# Substitutions in a minibinder against Cmr5

The target was the CRISPR type III-B/RAMP module-associated protein Cmr5.

Target sequence: MLRSLEQERAKYAWECIQEVKEEGEELQKNYNSYVKKAPTLIQTNGLPNALAFYYNRRKREKAYELLYKHIADWNQVKRIRGDKEFLLWIVEDASSMDVFQVTGEVIALLNWMKRFAEAELKGEET

Starting binder sequence: DDDDEDEEELEFYLDFLKASQAILSYLQILLKYANDEEENADGEDLAAIRAKKKRIRSKIQSTQQQIQKYKQKIQALKALMALKASQ

Predicted complex (target, then binder):
Amino acid sequence: MLRSLEQERAKYAWECIQEVKEEGEELQKNYNSYVKKAPTLIQTNGLPNALAFYYNRRKREKAYELLYKHIADWNQVKRIRGDKEFLLWIVEDASSMDVFQVTGEVIALLNWMKRFAEAELKGEET
Amino acid sequence: DDDDEDEEELEFYLDFLKASQAILSYLQILLKYANDEEENADGEDLAAIRAKKKRIRSKIQSTQQQIQKYKQKIQALKALMALKASQ
């Protein structure tokens, strides 16, 4: 079967959200909130700072760990970055052009992920 | 209400400051290693090492600027919160 890049992006985003859906409701609510804010957070603060923020919070909240993992494991990010750990690559190797390209790939993915998270995951409800 | 939102915003910027400071600390370690590499390199490798040092220093400078930006936002927010508390 032939797939466009957009179809691959949507498929991977769906798989990420289904992984989160197998977690408890509190993790789902947190991930949903974080993924919805992520495009703006990256645009306002830059990808390196956003990744460091997620990475630093990963031990306290599994939702941040999963969000970081899902972003880092995206094939279009790995195509640009290679085998190095994402934040390490950003800090040690990435040129400004590399960061610009990777940011575009990450934002495109996150737009699909937040759509599926809104549809599939528990949110803040009263 | 507004006080709870201000406190959450403050915690948010404090964590971003912490993240930026961690990046800066690591870059300073990388520069130290690059200086050691330069000392031990022969002449043919020196140009590559010096280019790497230049890139590390550029990243340090931009990270320091980001840290100052967050510090300024934190100070502004604290001043606003203090003003609200005096009402």

All structures and changes in binding described here were predicted by computer, and none was measured in the laboratory.

## Round 1: F12M

The F12M substitution seemed to improve predicted binding over the starting design. Phe12, in the binder's first helix, had rested against Leu41 and Phe53 of the target, whereas Met12 kept only Phe53. The contacts therefore did not explain the gain, although a flexible, nonpolar methionine may have settled more easily than a rigid ring. This variant became the reference, the best design so far and the basis for further substitutions.

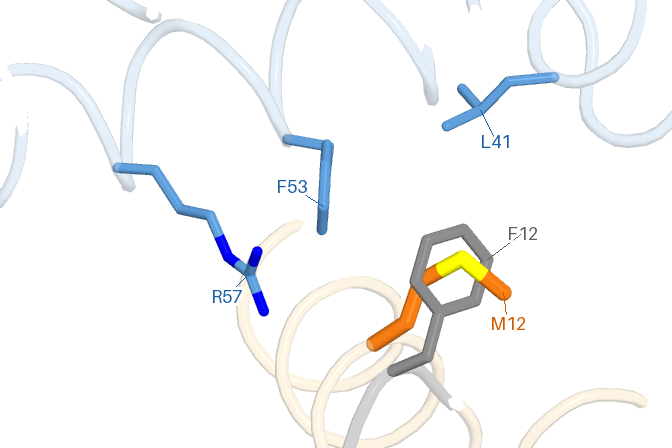
F12M beside target Leu41, Phe53 and Arg57, with the old side chain in gray, the new one in orange and the target's residues in blue. These views use one predicted model apiece and draw its polar contacts as dashes; some don't hold up in repeat predictions, and the text doesn't count them.

## Round 2: E11D and L27M

For E11D with L27M, the computed binding was weaker than that of the reference. In the binder's first helix, Glu11 had formed a salt bridge with target Arg60, and the shorter Asp11 paired with Arg57 instead. Met27 lay against target Val91 as Leu27 had, but binder Ile23 and Lys59 lost their packing on that valine. Looser enclosure of Val91 was a possible cause, though neither substitution could be singled out. Both were dropped.

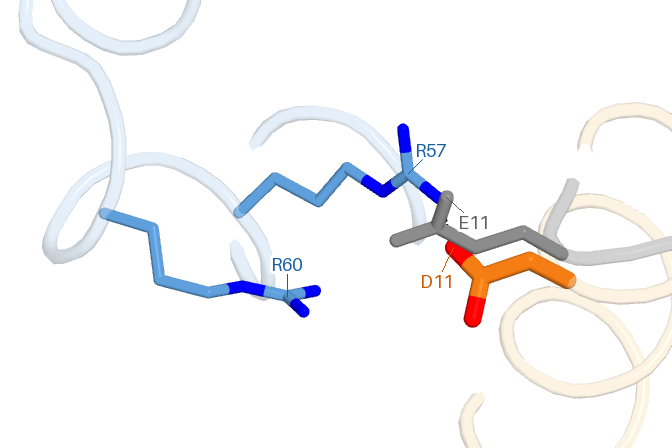
E11D with Arg57 and Arg60 of the target.

## Round 3: T63S

The binder bearing T63S outperformed the reference in the prediction. Position 63 lay in the binder's second helix, and neither threonine nor serine made a lasting contact with the target. Removing the methyl group may have altered how the binder's helices sat together, but the interface offered no direct explanation. T63S joined F12M in the new reference.

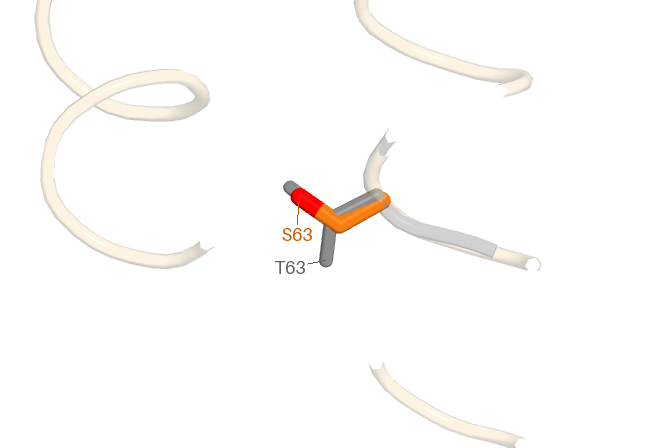
T63S, with no target residue near enough to be drawn.

## Round 4: L27R

The L27R substitution appeared to hurt modelled binding. Binder Leu27 had made a nonpolar contact with target Val91, and Arg27 replaced it with a hydrogen bond to that residue's backbone. Meanwhile, binder Lys59 lost its hydrogen bonds to the backbone of target Ile90 and Val91, along with its packing on Val91. The arginine may have competed with the lysine for a site with room for only one positive charge. Leu27 was retained.

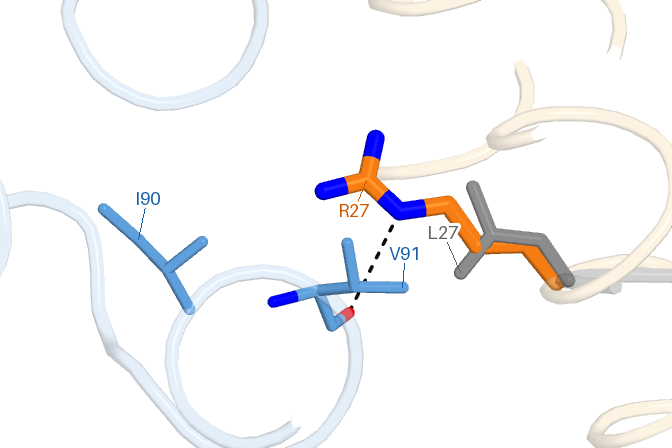
L27R next to target Ile90 and Val91.

## Round 5: L27Y and R55M

The calculation for L27Y with R55M gave much weaker binding. In the reference, binder Leu27 met target Val91, while Arg55 in the second helix only grazed target Asp93. The variant could not be placed reliably on the target, so its contacts were unknown. A bulky tyrosine might have crowded Val91, and methionine gave up any attraction to the aspartate, but the two effects could not be separated. Neither substitution was kept.

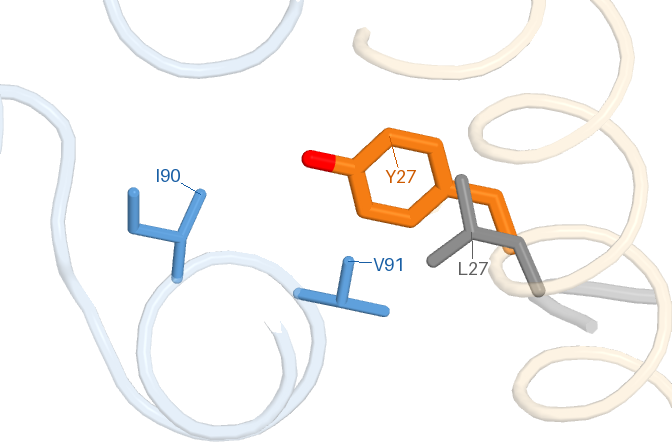
L27Y alongside Ile90 and Val91 of the target.

## Round 6: D15P

The binder bearing D15P was predicted to fall far short of the reference. Binder Asp15 had lain against target Phe53 and formed salt bridges with Arg57 and Arg60. With proline there, no trustworthy arrangement of the complex emerged. Proline lacks both the negative charge and the backbone amide hydrogen that a helix uses, so it probably removed the ion pairs and distorted the first helix as well. Asp15 stayed.

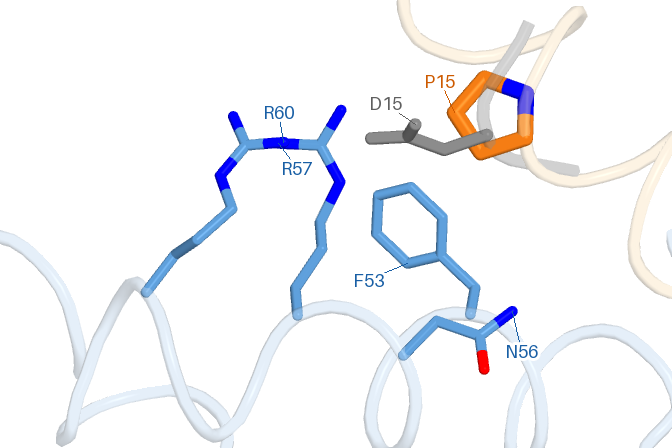
D15P facing target Phe53, Asn56, Arg57 and Arg60.

## Round 7: M12E

The M12E substitution seemed to do considerable harm to predicted binding. Binder Met12 had packed against target Phe53, which Glu12 scarcely reached. A carboxylate is costly to remove from water and makes a poor cover for an aromatic ring. Together with round 1, this suggested that position 12 accepted different nonpolar shapes much more readily than a negative charge. The reference kept its methionine.

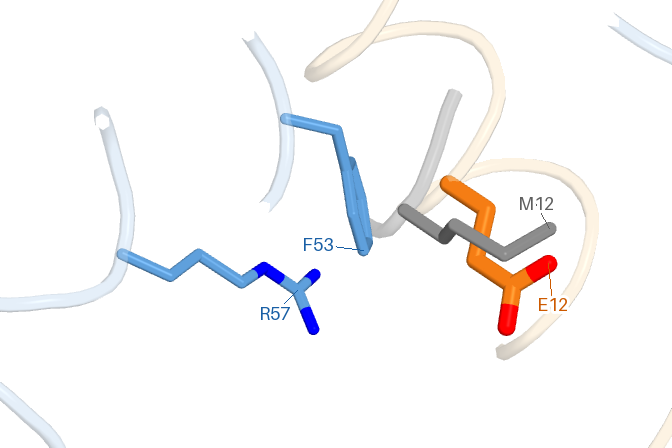
M12E near Phe53 and Arg57 of the target.

## Round 8: E11D and L27Q

Binding computed for E11D with L27Q was much weaker. In the current reference, binder Glu11 only brushed target Arg57 and Arg60, while Leu27 rested on Val91. The variant's position on the target was uncertain. E11D had been less damaging alongside methionine in round 2, which pointed toward polar glutamine as a poor partner for the valine. That comparison was imperfect because T63S had since been added. The pair was discarded.

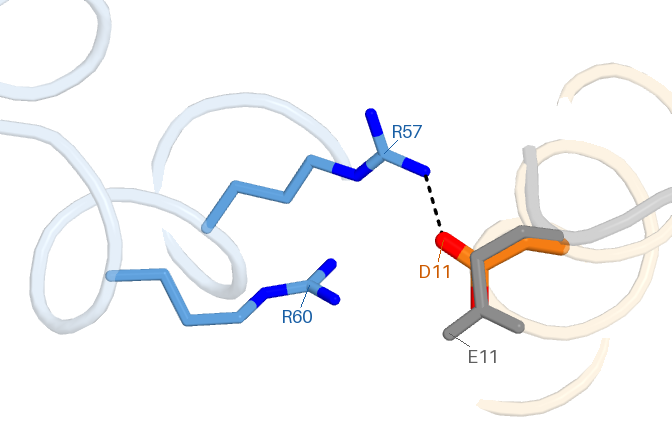
E11D shown with target Arg57 and Arg60.

## Round 9: K59I and Y70W

The binder bearing K59I and Y70W was predicted to perform far worse than the reference. Both positions lay in its second helix. Lys59 had packed on target Val91 and hydrogen-bonded to the backbone of Ile90, Val91 and Ala94, where a helix gives way to a loop. Binder Tyr70 had hydrogen-bonded to target Asn45.

No dependable model of the complex resulted. Isoleucine cannot donate side-chain hydrogen bonds, and tryptophan replaces tyrosine's hydroxyl with a larger, differently shaped ring system, so either could have been responsible. Neither was carried forward.

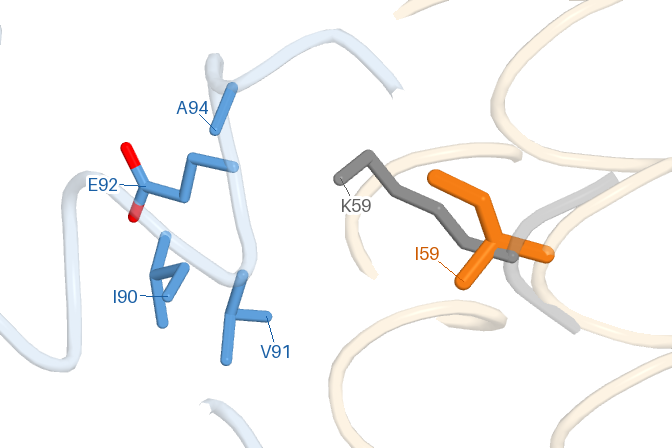
K59I, with the variant laid onto the earlier design's pose, beside target Ile90, Val91, Glu92 and Ala94.

## Round 10: Y26F and Y70W

Together, Y26F and Y70W appeared to weaken modelled binding sharply. Tyr26, in the binder's first helix, had packed against target Val91 and Glu92 and hydrogen-bonded to the glutamate, while binder Tyr70 bonded to target Asn45. The variant's binding mode was unresolved. Both substitutions removed a hydroxyl that had probably helped to orient the binder. Because Y70W was shared with round 9, it might also have accounted for both losses. The tyrosines remained.

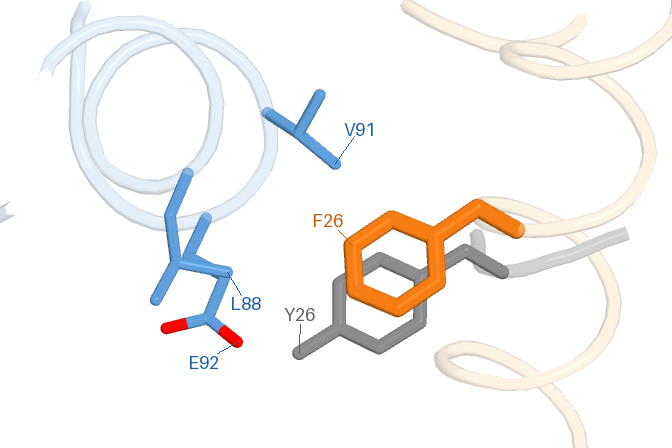
Y26F with Leu88, Val91 and Glu92 of the target.

## Round 11: F16D

For F16D, the computation indicated a large loss of binding. Phe16, in the binder's first helix, had nestled among target Leu41, Asn45, Asn49, Ala50 and Phe53. The aspartate variant could not be positioned with confidence. A short, charged side chain would be expected to leave much of this site empty while bringing a carboxylate close to nonpolar groups. Phe16 was kept.

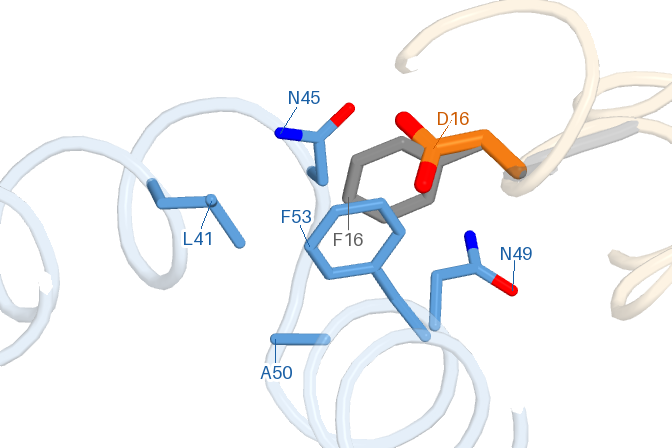
F16D, with the variant superimposed on the earlier design's pose, among target Leu41, Asn45, Asn49, Ala50 and Phe53.

## Round 12: K18Q

The binder bearing K18Q trailed the reference by a wide predicted margin. Lys18, in the first helix, had no persistent contact with the target. Gln18 made a glancing contact with target Asn56, and binder Gln66 gained a hydrogen bond to target Asn49. These additions did not explain the decline. The lysine may have supported the binder's own helix, perhaps by pairing with a nearby acidic residue, and it was left in place.

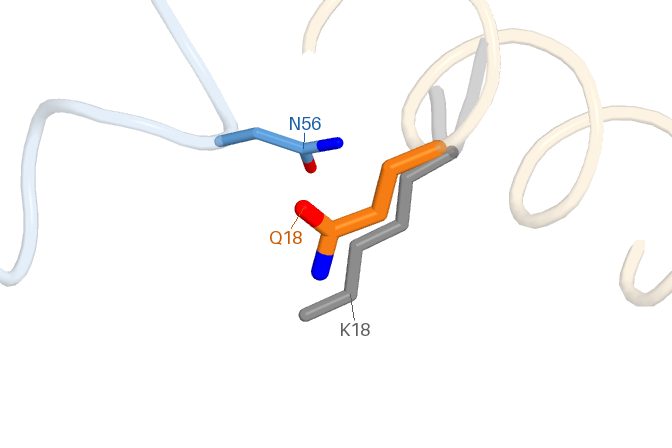
K18Q close to target Asn56.

## Round 13: F16Y

The F16Y substitution seemed to damage predicted binding severely. Tyrosine added only a hydroxyl to the binder ring that had sat among target Leu41, Asn45, Asn49, Ala50 and Phe53, yet the model gave no reliable placement. The site probably lacked either room for the extra oxygen or a well-positioned hydrogen-bonding partner for it. An aromatic ring was evidently not enough, and the reference was unchanged.

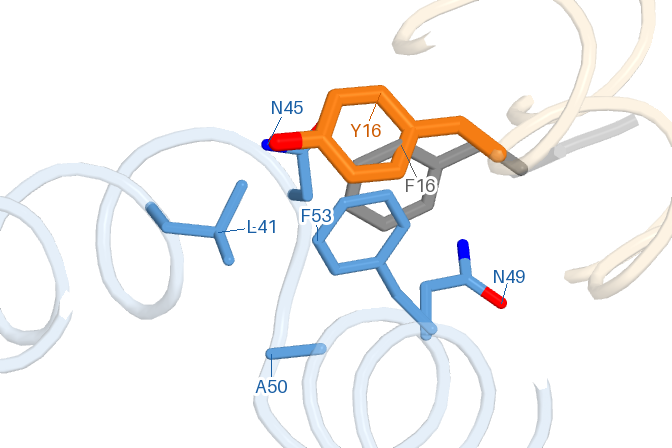
F16Y surrounded by Leu41, Asn45, Asn49, Ala50 and Phe53 of the target.

## Round 14: E11S and Y70N

The computed result for E11S with Y70N was weaker binding. Binder Ser11 hydrogen-bonded to target Arg57, which Glu11 had only skirted, and binder Met12 gained contact with target Leu41. However, Asn70 lay at the fringe of target Asn45 and Asn49 and lost the hydrogen bond that Tyr70 had made to Asn45. Binder Lys59 also lost its bond to the backbone of target Val91.

Asparagine may have been too short to stand in for tyrosine, although the loss of charge at position 11 could also have contributed. Both substitutions were set aside.

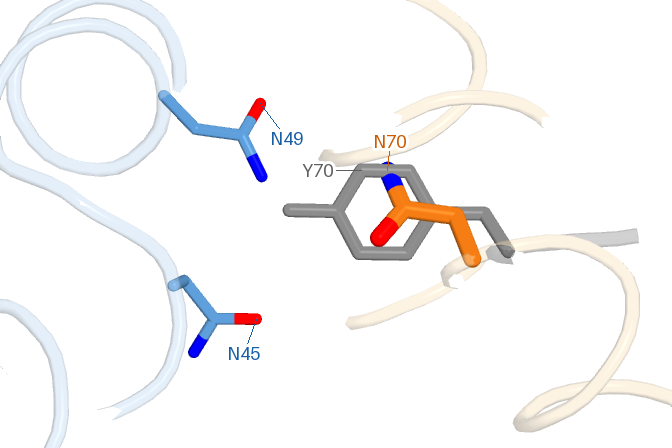
Y70N opposite target Asn45 and Asn49.

## Round 15: S20F

The binder bearing S20F was predicted to underperform the reference greatly. Ser20, in the first helix, had made only light contact with target Asn49, and the phenylalanine variant yielded no credible bound arrangement. A light contact need not mean spare room: the small serine probably allowed a close approach that a phenyl ring would obstruct. Ser20 was retained.

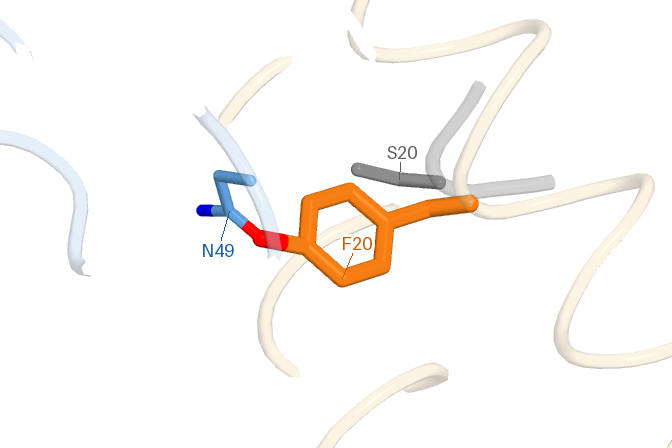
S20F beside Asn49 of the target.

## Round 16: F16K

The F16K substitution appeared highly unfavorable for modelled binding. Binder Phe16 had filled the space bounded by target Leu41, Asn45, Asn49, Ala50 and Phe53, and with lysine the position of the binder became uncertain. Lysine has a hydrocarbon stem, but it is narrow and ends in a charge. Taken with F16D, the result suggested that this site suited neither sign of charge. The substitution was rejected.

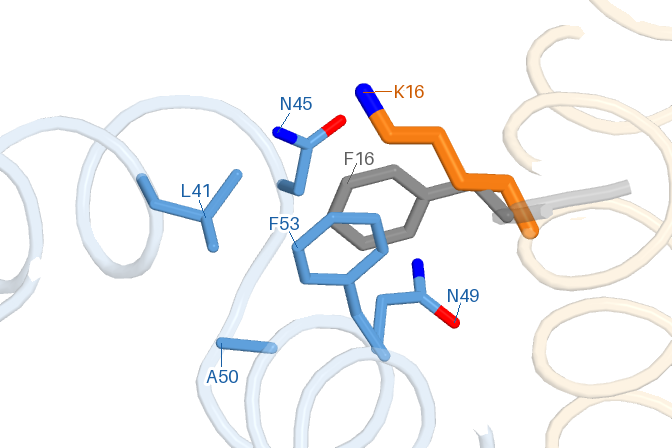
F16K amid target Leu41, Asn45, Asn49, Ala50 and Phe53.

## Round 17: F16I

Computed binding for F16I was far weaker than for the reference. Binder Ile16 still packed against target Asn45 and Asn49 but no longer against Leu41, Ala50 or Phe53. Binder Ala19 also lost contact with target Ala52, and a new salt bridge from binder Glu11 to target Arg57 did not compensate. Nonpolar character alone seemed insufficient, as the shorter, branched side chain missed the hydrophobic walls that the flat ring had reached. Phe16 again stayed.

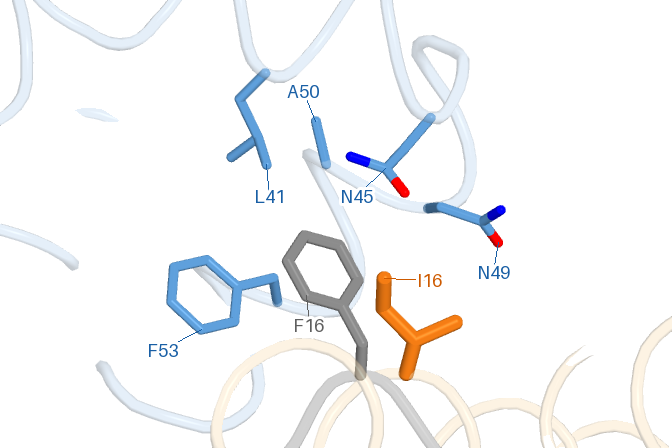
F16I with Leu41, Asn45, Asn49, Ala50 and Phe53 of the target.

## Round 18: I23V and K59E

The binder bearing I23V and K59E fared much worse than the reference in the prediction. Binder Ile23 and Lys59 had both packed on target Val91, and the lysine had donated hydrogen bonds to the backbone of Ile90, Val91 and Ala94. The variant's contacts could not be established.

Exposed carbonyl oxygens at the end of a helix suit a positive hydrogen-bond donor, so glutamate was probably repelled there. Valine also shortened the reach of position 23, and the two effects were not isolated. Neither substitution was adopted.

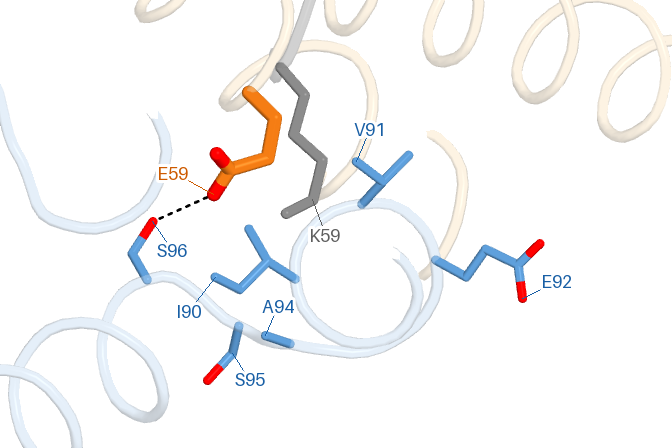
K59E near target Ile90, Val91, Glu92, Ala94, Ser95 and Ser96.

## Round 19: A22Q and I23L

The A22Q and I23L substitutions together seemed to improve predicted binding greatly. Ala22, in the binder's first helix, had made no sustained target contact, whereas the longer Gln22 hydrogen-bonded to target Asn56. Binder Ile23 had rested on target Val91, and Leu23 packed against Pro48 and Ala52 instead. Binder Lys59 lost its packing on Val91 but kept its backbone hydrogen bonds.

Glutamine's amide was a natural partner for asparagine, and leucine, branching farther from the backbone, may have fitted the nonpolar patch better. The gain belonged to the pair, since neither was tested alone, and both were carried forward.

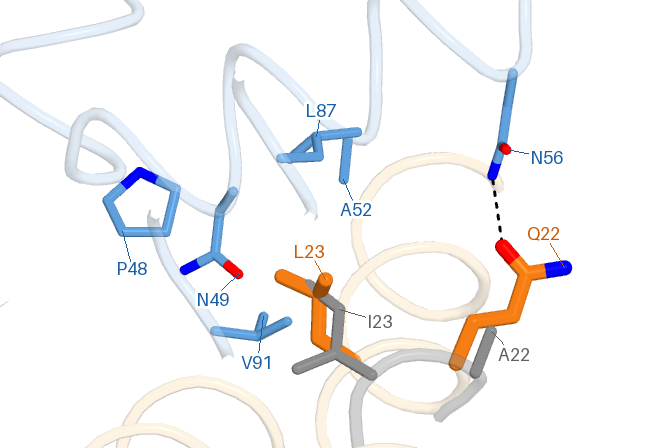
I23L and A22Q with target Pro48, Asn49, Ala52, Asn56, Leu87 and Val91.

## The resulting design

The best design overall carried F12M, A22Q, I23L and T63S. It was predicted to bind far better than the starting design, and its interface was modelled with confidence.

Final binder sequence: DDDDEDEEELEMYLDFLKASQQLLSYLQILLKYANDEEENADGEDLAAIRAKKKRIRSKIQSSQQQIQKYKQKIQALKALMALKASQ

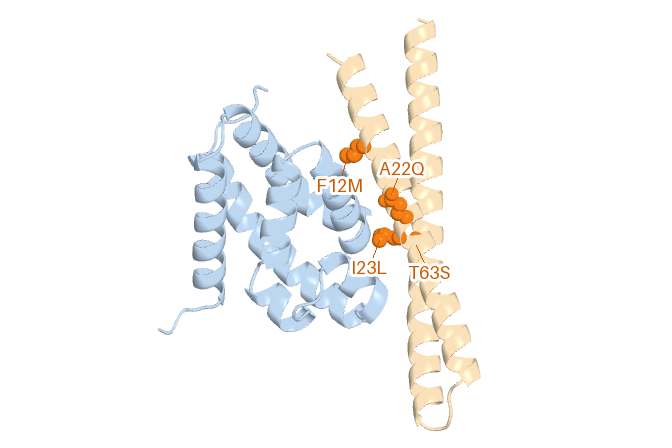
The whole final complex, with the target in pale blue, the binder in pale orange and the side chains that differ from the start as orange spheres.

## What the predictions favored against Cmr5

The predictions favored a binder whose first helix laid closely fitting nonpolar side chains along the target. Phenylalanine at binder position 16, set among target Leu41, Asn45, Asn49, Ala50 and Phe53, was preferred by a wide margin to aspartate, lysine, tyrosine and isoleucine. Methionine suited position 12 against target Phe53. Farther along, binder Ala19 and Leu23 covered target Ala52, with Leu23 also reaching Pro48, while binder Leu27 met target Val91 and Leu30 lay against Glu92.

Polar side chains complemented this packing. In the best model, binder Asp15 paired with target Arg57 and Arg60, and Glu11 with Arg60. The small Ser20 hydrogen-bonded to target Asn49, Gln22 to Asn56, and Tyr26 to Glu92, its ring also packing on target Leu88 and Val91. From the second helix, binder Lys59 donated hydrogen bonds to the backbone of target Ile90, Val91 and Ala94, and Tyr70 bonded to Asn45. Positions 11, 22, 23, 26, 59 and 70 were changed only in pairs, so their individual preferences were less certain, and positions 19 and 30 were never varied.

The predictions disfavored a negative charge at binder position 12, proline at 15, any tested replacement at 16, a bulky ring at 20 and arginine at 27. They also favored Lys18 over glutamine and Ser63 over threonine, although neither preferred residue held a steady contact with the target. A new hydrogen bond or salt bridge was not in itself a sign of better predicted binding, particularly when it came at the expense of existing packing or backbone bonds.